# Fitting a minibinder to the helices of FlgN

At the start of one helix in FlgN, a protein from Lachnospiraceae, sits a phenylalanine that meets both a leucine and a phenylalanine of our 94-residue minibinder. It belongs to a largely helical site where hydrophobic side chains mix with charged ones.

The target, possibly a single domain of the protein: MSDFSVLADLMKDFIEFFDTLIPIEQDKLDAAVKNRVSIIEDYMHKEQAAVMRLRGLEQKREAEQKRLGLEGCTFRQILEKIPDTDAAMLKPLFDRMDHQVRTIQTLNGSIRDAIEVNLRTIELNLAGDSSGRATYSAAGQKNEKENTRHFSSRSV

The starting binder: MTLEEVKEEHRKMLEEKRKGEKKPLGLFFQKLTLMRKILRYLRSNVENLSDEELLEYKELIYEIKYEFGLSEGFDEIITEMFFSELLEERERRQ

Backbone model:
């Protein structure tokens, strides 16, 4: 049994985590495209559980790399430092995780774009309403300069 | 990590991404390591940080999460809870 089998099992756990997360993010995109605010709240709870799982996996990964004398090593450095047979085992796992992260990043961008389009559509509809309904200026959206910022980066 | 150290590491990661020098997976885990260091530093030093510094850290955390990782929307509750707890701790230490 390889000294690196525990790290490989952890990488498989990350792969399973990403496989679980991707459909959640896809469903969130679908909800954002359909402008379904109440459904988005349901996905926030699922995502909170996913964040806690990710934090647990990351703690285990850090501890295992430390145990192996690979603390602070990038995945490329790991593959360069370990025996070729172990590297051959880990590389396809790293490559699959890399593809999953690329997919998630694409979904994140699409979710942001969909939310931004929906806010713009709401503003155009309010501006076109001549009935005297109060128009929400862009000012009502300023604490959420970009929708992704409100969910993640800009908000106080 | 101090605010200047965070800004420099963020800049390096953006440049590595732009140049294609690191794969997204590597940047993702680098982001996780950076987040852990930032949050540990904030917890340890909150009594010495101003409201303005804490806000600037918070905005950098969101920018880094947005650029290098998971949908930033689902991290928001946890991030806001962390900063709420951090502010309460600052009051206790003062």
């Amino acid at each position: 049994m390889s000294d690196f089998s525990v790290l490989a099992d952890l990488m498989k756990d990350f792969i399973e985590f990403f496989d679980t997360l991707i459909p959640i993010e896809q469903d969130k995109l679908d909800a954002a495209v359909k402008n379904r605010v109440s459904i988005i709240e349901d996905y926030m709870h699922k995502e909170q559980a996913a964040v806690m799982r990710l934090r647990g996996l990351e703690q285990k990964r850090e501890a295992e790399q430390k145990r192996l004398g690979l603390e602070g090593c990038t995945f490329r450095q790991i593959l360069e430092k370990i025996p070729d047979t172990d590297a051959a085992m880990l590389k396809p796992l790293f490559d699959r995780m890399d593809h999953q992260v690329r997919t998630i990043q694409t979904l994140n961008g699409s979710i942001r774009d969909a939310i931004e389009v929906n806010l713009r559509t709401i503003e155009l509809n309010l501006a076109g309403d001549s009935s005297g309904r109060a128009t929400y200026s862009a000012a009502g959206q300023k604490n959420e300069k970009e929708n992704t910022r409100h969910f993640s980066s800009r908000s106080v | 990590m101090t605010l200047e150290e965070v800004k420099e590491e963020h800049r390096k990661m953006l440049e590595e991404k732009r140049k294609g020098e690191k794969k997204p997976l590597g940047l993702f885990f680098q982001k996780l390591t950076l987040m852990r260091k930032i949050l540990r530093y904030l917890r340890s030093n909150v009594e010495n940080l101003s409201d303005e510094e804490l806000l600037e850290y918070k905005e950098l955390i969101y920018e880094i999460k947005y650029e290098f990782g998971l949908s930033e929307g689902f991290d928001e509750i946890i991030t806001e809870m962390f900063f709420s707890e951090l502010l309460e701790e600052r009051e206790r230490r003062q």

All structures and binding effects here are computed, and none is measured.

That phenylalanine is target F75, and its partners are L25 and F29 on the binder's helix 2. Farther along the binder, a loop and helix 4 reach target residues including L21, V51 and N108. Each candidate makes one or two substitutions in the best design so far and is compared with it.

## 1. E80→K

Binder E80, on helix 4, has no consistent partner on the target. The binder with E80→K is predicted to underperform the starting design.

No reliable binding position emerges for it. Reversing a charge might disturb the binder's own electrostatics, but the contacts offer no explanation. E80 stays.

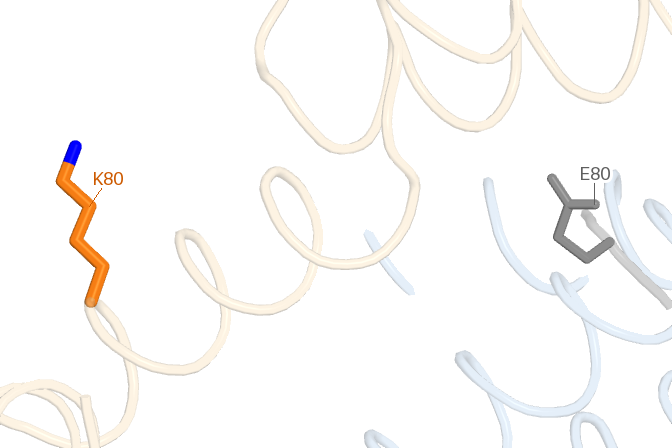
E80→K with the old binder laid onto the new pose, the old side chain gray and the new one orange; target residues, otherwise blue, are too distant to appear. Throughout, dashed lines are the polar contacts of just the one model drawn; the text follows the consensus of the predictions, so the two can differ.

## 2. Y62→H + I77→L

Binder Y62, on helix 3, makes no lasting target contact, while I77, on helix 4, rests against target M44. With both substitutions, modelled binding is down against the starting design.

The binder's placement becomes uncertain. Leucine branches differently from isoleucine and may fit less well, but its effect cannot be separated from the histidine's. Neither is kept.

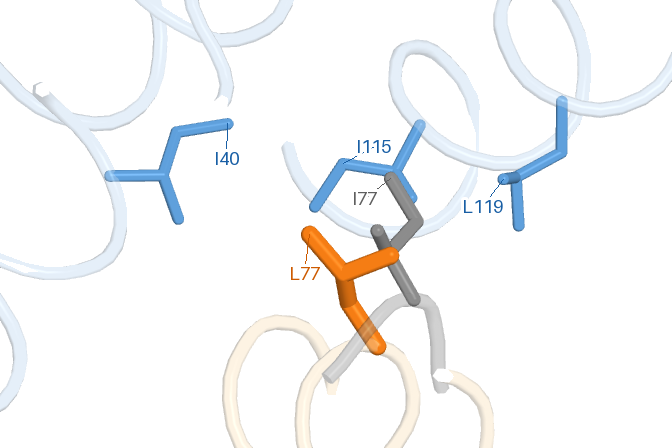
I77→L, with the old binder overlaid on the new pose and target I40, I115 and L119 drawn.

## 3. G26→D

Binder G26 lies on helix 2 and does not regularly touch the target. The predicted effect of G26→D on binding is strongly positive.

The aspartate nestles against target T74 and F75 and hydrogen-bonds to the F75 backbone. A carboxylate probably suits this spot because the start of a helix offers free backbone NH groups and a partial positive charge.

The binder also shifts. Its G69 and E72 gain backbone hydrogen bonds to target Q105 and N108, respectively, and its F74 reaches target A50. This becomes the best design so far.

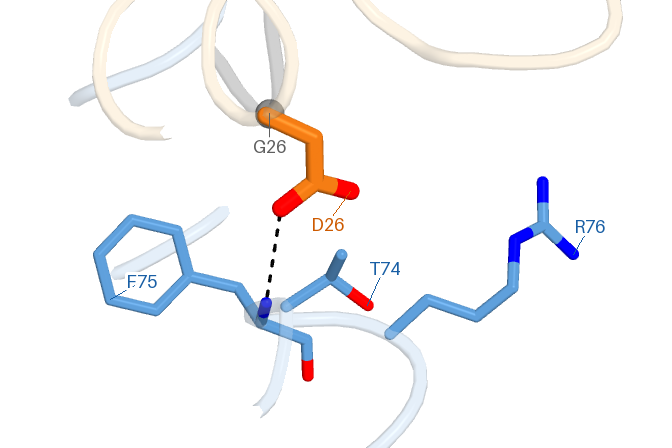
G26→D beside target T74, F75 and R76.

## 4. Y66→F + L70→Y

Binder Y66, on helix 3, lies against target R112, H150 and V156, and L70, in the following loop, touches target I104. In this binder, Y66→F + L70→Y sharply reduces predicted binding.

F66 retains only target R112, while Y70 meets target L21 instead of I104. The binder moves, losing the backbone bonds from G69 and E72 and the packing of R36 against target E62. Either the missing hydroxyl or the bulkier loop residue could be responsible. Both are dropped.

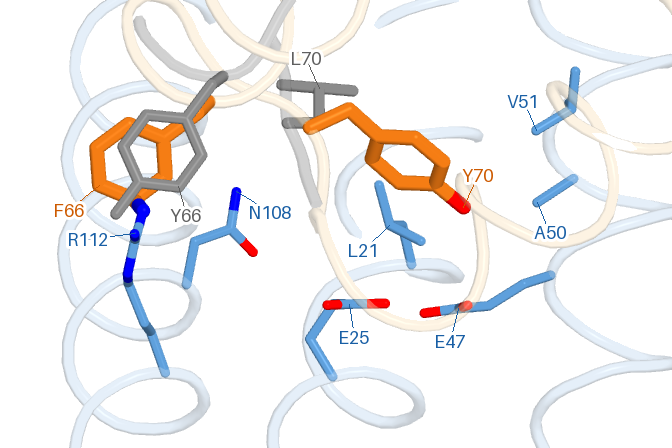
Y66→F + L70→Y among target L21, E25, E47, A50, V51, N108 and R112.

## 5. D26→V

Binder D26 touches target T74 and F75 and bonds to the F75 backbone. D26→V seems to diminish predicted affinity greatly.

The complex has no dependable arrangement. Valine's side chain cannot accept a hydrogen bond, which suggests that the aspartate contributes through its polar chemistry as well as its size. D26 stays.

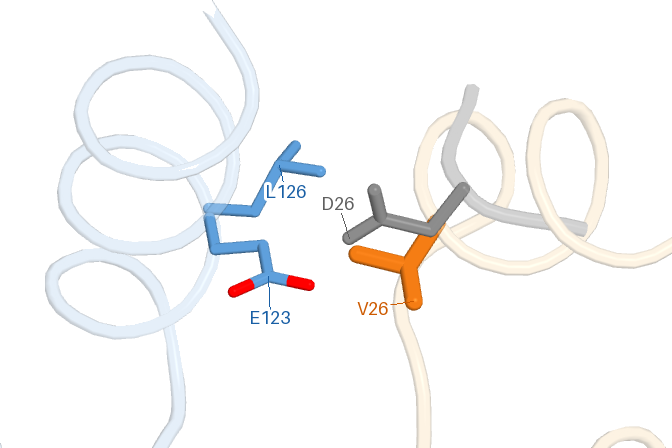
D26→V, with the old binder overlaid on the new pose and target E123 and L126 drawn.

## 6. L32→Y

On helix 2, binder L32 leans on target E58. The L32→Y variant is expected to lose affinity for the target.

Tyrosine keeps target E58 and adds L54, and binder F74 reaches target Q48. But the binder shifts: D26 no longer sits against target F75, F28 leaves target F18, and E72 loses its backbone bond to target N108. The larger ring appears to gain local contact at the expense of the wider fit, so leucine stays.

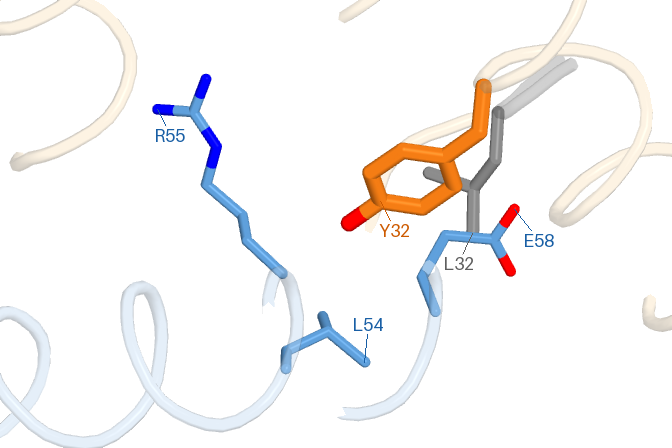
L32→Y beside target L54, R55 and E58.

## 7. L14→E

Binder L14, on helix 1, has no regular contact with the target. The binder with L14→E is predicted to underperform the best design so far.

Glutamate finds no target partner either, although binder R40 gains a salt bridge to target E62. The contacts do not explain the decline; perhaps the charge upsets packing within the binder. L14 is retained.

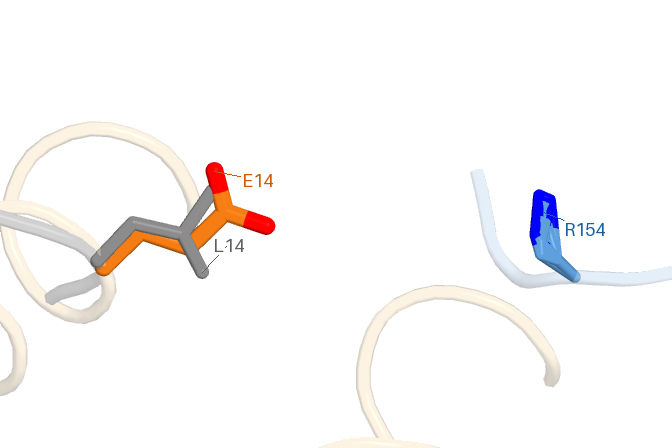
L14→E with target R154.

## 8. D26→V + E63→L

Binder D26 holds target T74 and F75, whereas E63, on helix 3, has no consistent target contact. With this pair, computed binding is far down against the best design so far.

The binder cannot be placed reliably. Valine alone already carries a large penalty, so losing the aspartate is probably explanation enough, and E63→L does not rescue it. Both are discarded.

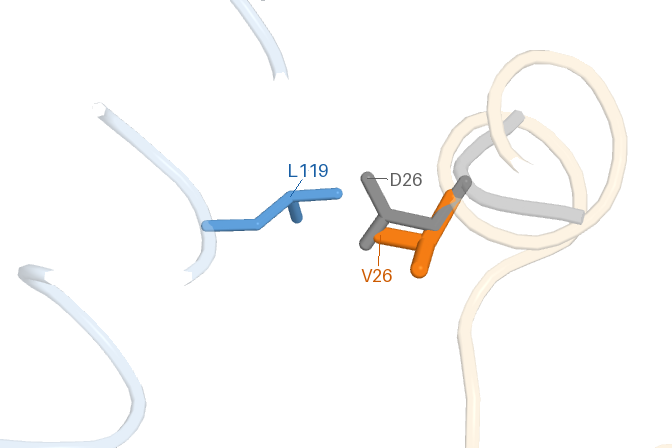
D26→V, with the old binder overlaid on the new pose and target L119 drawn.

## 9. F29→Y + E59→Y

Binder F29, on helix 2, is surrounded by target F14, E58, R61, F75 and M97. Binder E59, on helix 3, has no lasting partner there. The modelled effect of the pair on binding is strongly negative.

No convincing complex results. An added hydroxyl at position 29 may be hard to accommodate in such close, partly oily surroundings, though E59→Y could also contribute. Neither carries forward.

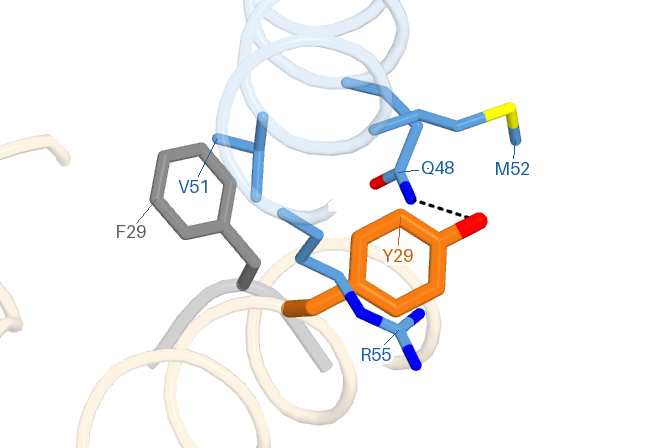
F29→Y, with the old binder overlaid on the new pose and target Q48, V51, M52 and R55 drawn.

## 10. E21→Y + F74→M

Binder E21, in a loop, only grazes target R76. Binder F74, on helix 4, presses against target F17, A50, V51 and L54. In this binder, E21→Y + F74→M greatly boosts predicted binding.

M74 keeps target A50 and V51 and trades F17 and L54 for L21 and E47. Binder F68 gains a backbone hydrogen bond to target Q105, while Y21 settles on no target residue.

Flexible methionine may follow this surface better than a rigid ring, but neither substitution is tested alone, so the credit belongs to the pair. Both enter the best design so far.

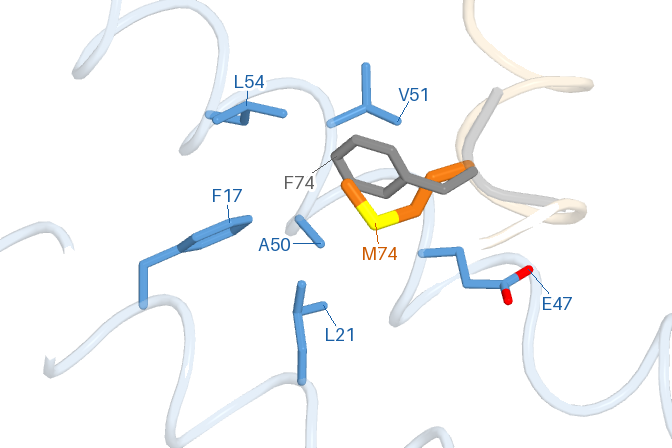
F74→M among target F17, L21, E47, A50, V51 and L54.

## 11. E67→D

Binder E67, on helix 3, makes no sustained contact with the target. E67→D seems to leave predicted affinity about intact.

Aspartate also lacks a target partner, and binder Y66 lets go of target R154 at little apparent cost. Keeping the same charge outside the interface is plausibly a mild change. With no clear gain, E67 stays.

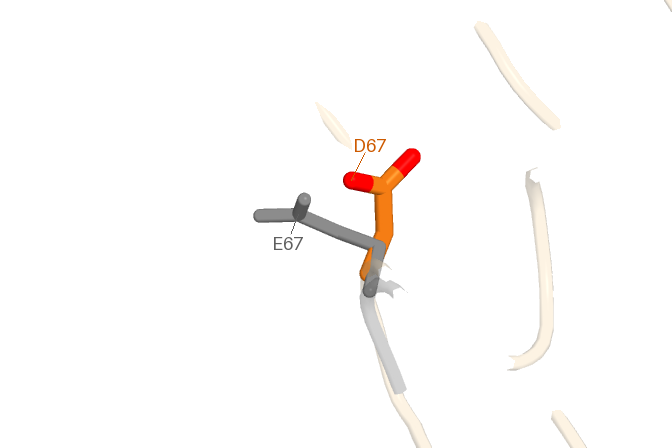
E67→D, with no target residue near enough to draw.

## 12. D26→N + G73→E

Binder D26 bonds to the target backbone at F75, and G73, on helix 4, just brushes target K28 and E47. This variant is expected to lose a great deal of affinity.

Its position on the target is unresolved. Asparagine resembles aspartate in shape but lacks the charge, which may matter at the start of a target helix. Alternatively, the new glutamate may crowd the interface or repel target E47. Neither is kept.

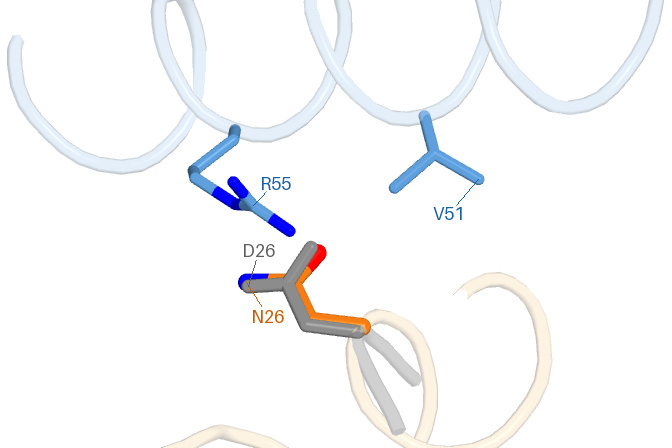
D26→N, with the old binder overlaid on the new pose and target V51 and R55 drawn.

## 13. S71→N

Binder S71, in the loop before helix 4, hydrogen-bonds to target E25. The binder with S71→N is predicted to roughly match the best design so far.

Asparagine touches and hydrogen-bonds to both target E25 and E47. The added bonding may only repay the cost of stripping water from these polar groups. Serine stays.

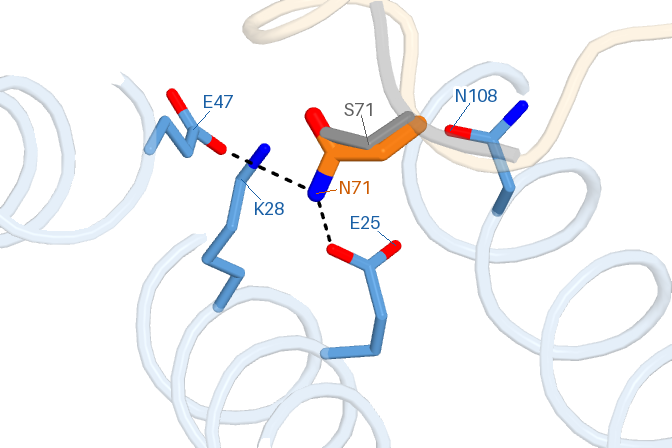
S71→N near target E25, K28, E47 and N108.

## 14. P24→K + F29→Y

Binder P24 opens helix 2 against target R102, and F29 sits among target F14, E58, R61, F75 and M97. With these substitutions, predicted binding is steeply down against the best design so far.

No trustworthy placement emerges. Lysine could repel target R102, and the tyrosine hydroxyl may again be unwelcome. Both candidates containing F29→Y fare badly, which casts suspicion on it without isolating it. The pair is dropped.

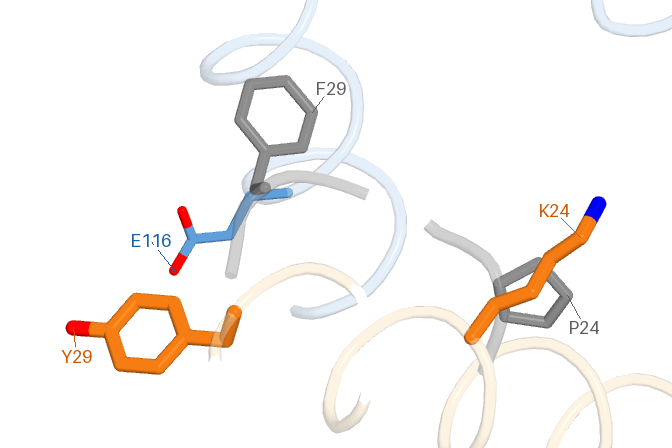
P24→K + F29→Y, with the old binder overlaid on the new pose and target E116 drawn.

## 15. Y62→F + E72→P

Binder Y62, on helix 3, now skims target R154. Binder E72, on helix 4, makes a backbone hydrogen bond to target N108 and lies against target R112 in a salt bridge. The computed effect of the pair on binding is negative.

F62 has no regular target contact. P72 touches target N108 but, lacking a charge and a backbone NH, makes neither bond. Binder L70 gains a backbone bond to target N108, while Y66 leaves target R154 and F68 loses its bond to target Q105. These losses may explain the decline, though neither substitution is isolated. Both are set aside.

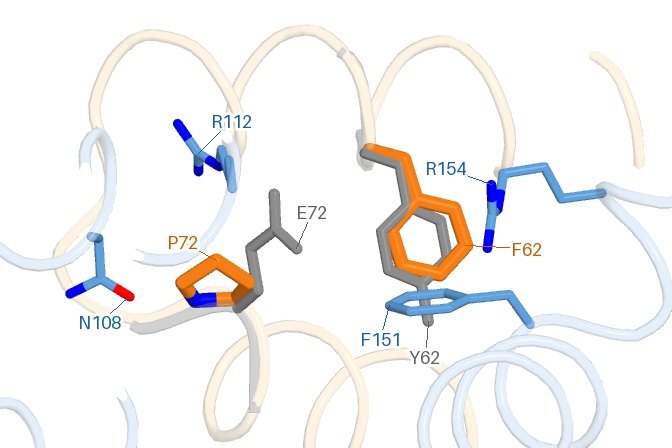
Y62→F + E72→P with target N108, R112, F151 and R154.

## What FlgN wants from a binder

The best design overall is candidate 10, which carries E21→Y + G26→D + F74→M and is predicted to bind far better than the start, with a confidently modelled interface.

Its sequence: MTLEEVKEEHRKMLEEKRKGYKKPLDLFFQKLTLMRKILRYLRSNVENLSDEELLEYKELIYEIKYEFGLSEGMDEIITEMFFSELLEERERRQ

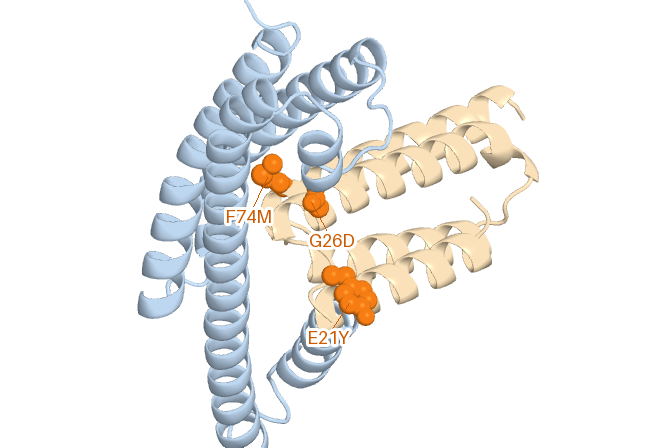
The whole final complex, with the target pale blue, the binder pale orange and side chains that differ from the start as orange spheres.

The predictions most clearly favor aspartate at binder position 26, bonded to the backbone of target F75. Around it, helix 2 supplies hydrophobic side chains: L25 against target F75, F94 and M97, F28 against target F18 and L54, and F29 against target F14, F75 and M97. Binder R36 adds salt bridges to target E58 and E62.

Across the site, the favored design places hydrophobic L70 against target F18, V101 and I104, and gathers M74, I77 and I78 around target V51. The methionine is supported only together with binder Y21. Backbone bonds to target Q105 and N108, and acidic binder E72 opposite target R112, complete the fit. Binder positions 67 and 71 tolerate the modest polar changes tried.

The predictions argue against valine at binder position 26, tyrosine at 32, glutamate at 14 and lysine at 80, even though L14 and E80 have no steady target partner. On evidence from paired substitutions only, they also disfavor asparagine at 26, tyrosine at 29 or 70, and proline at 72.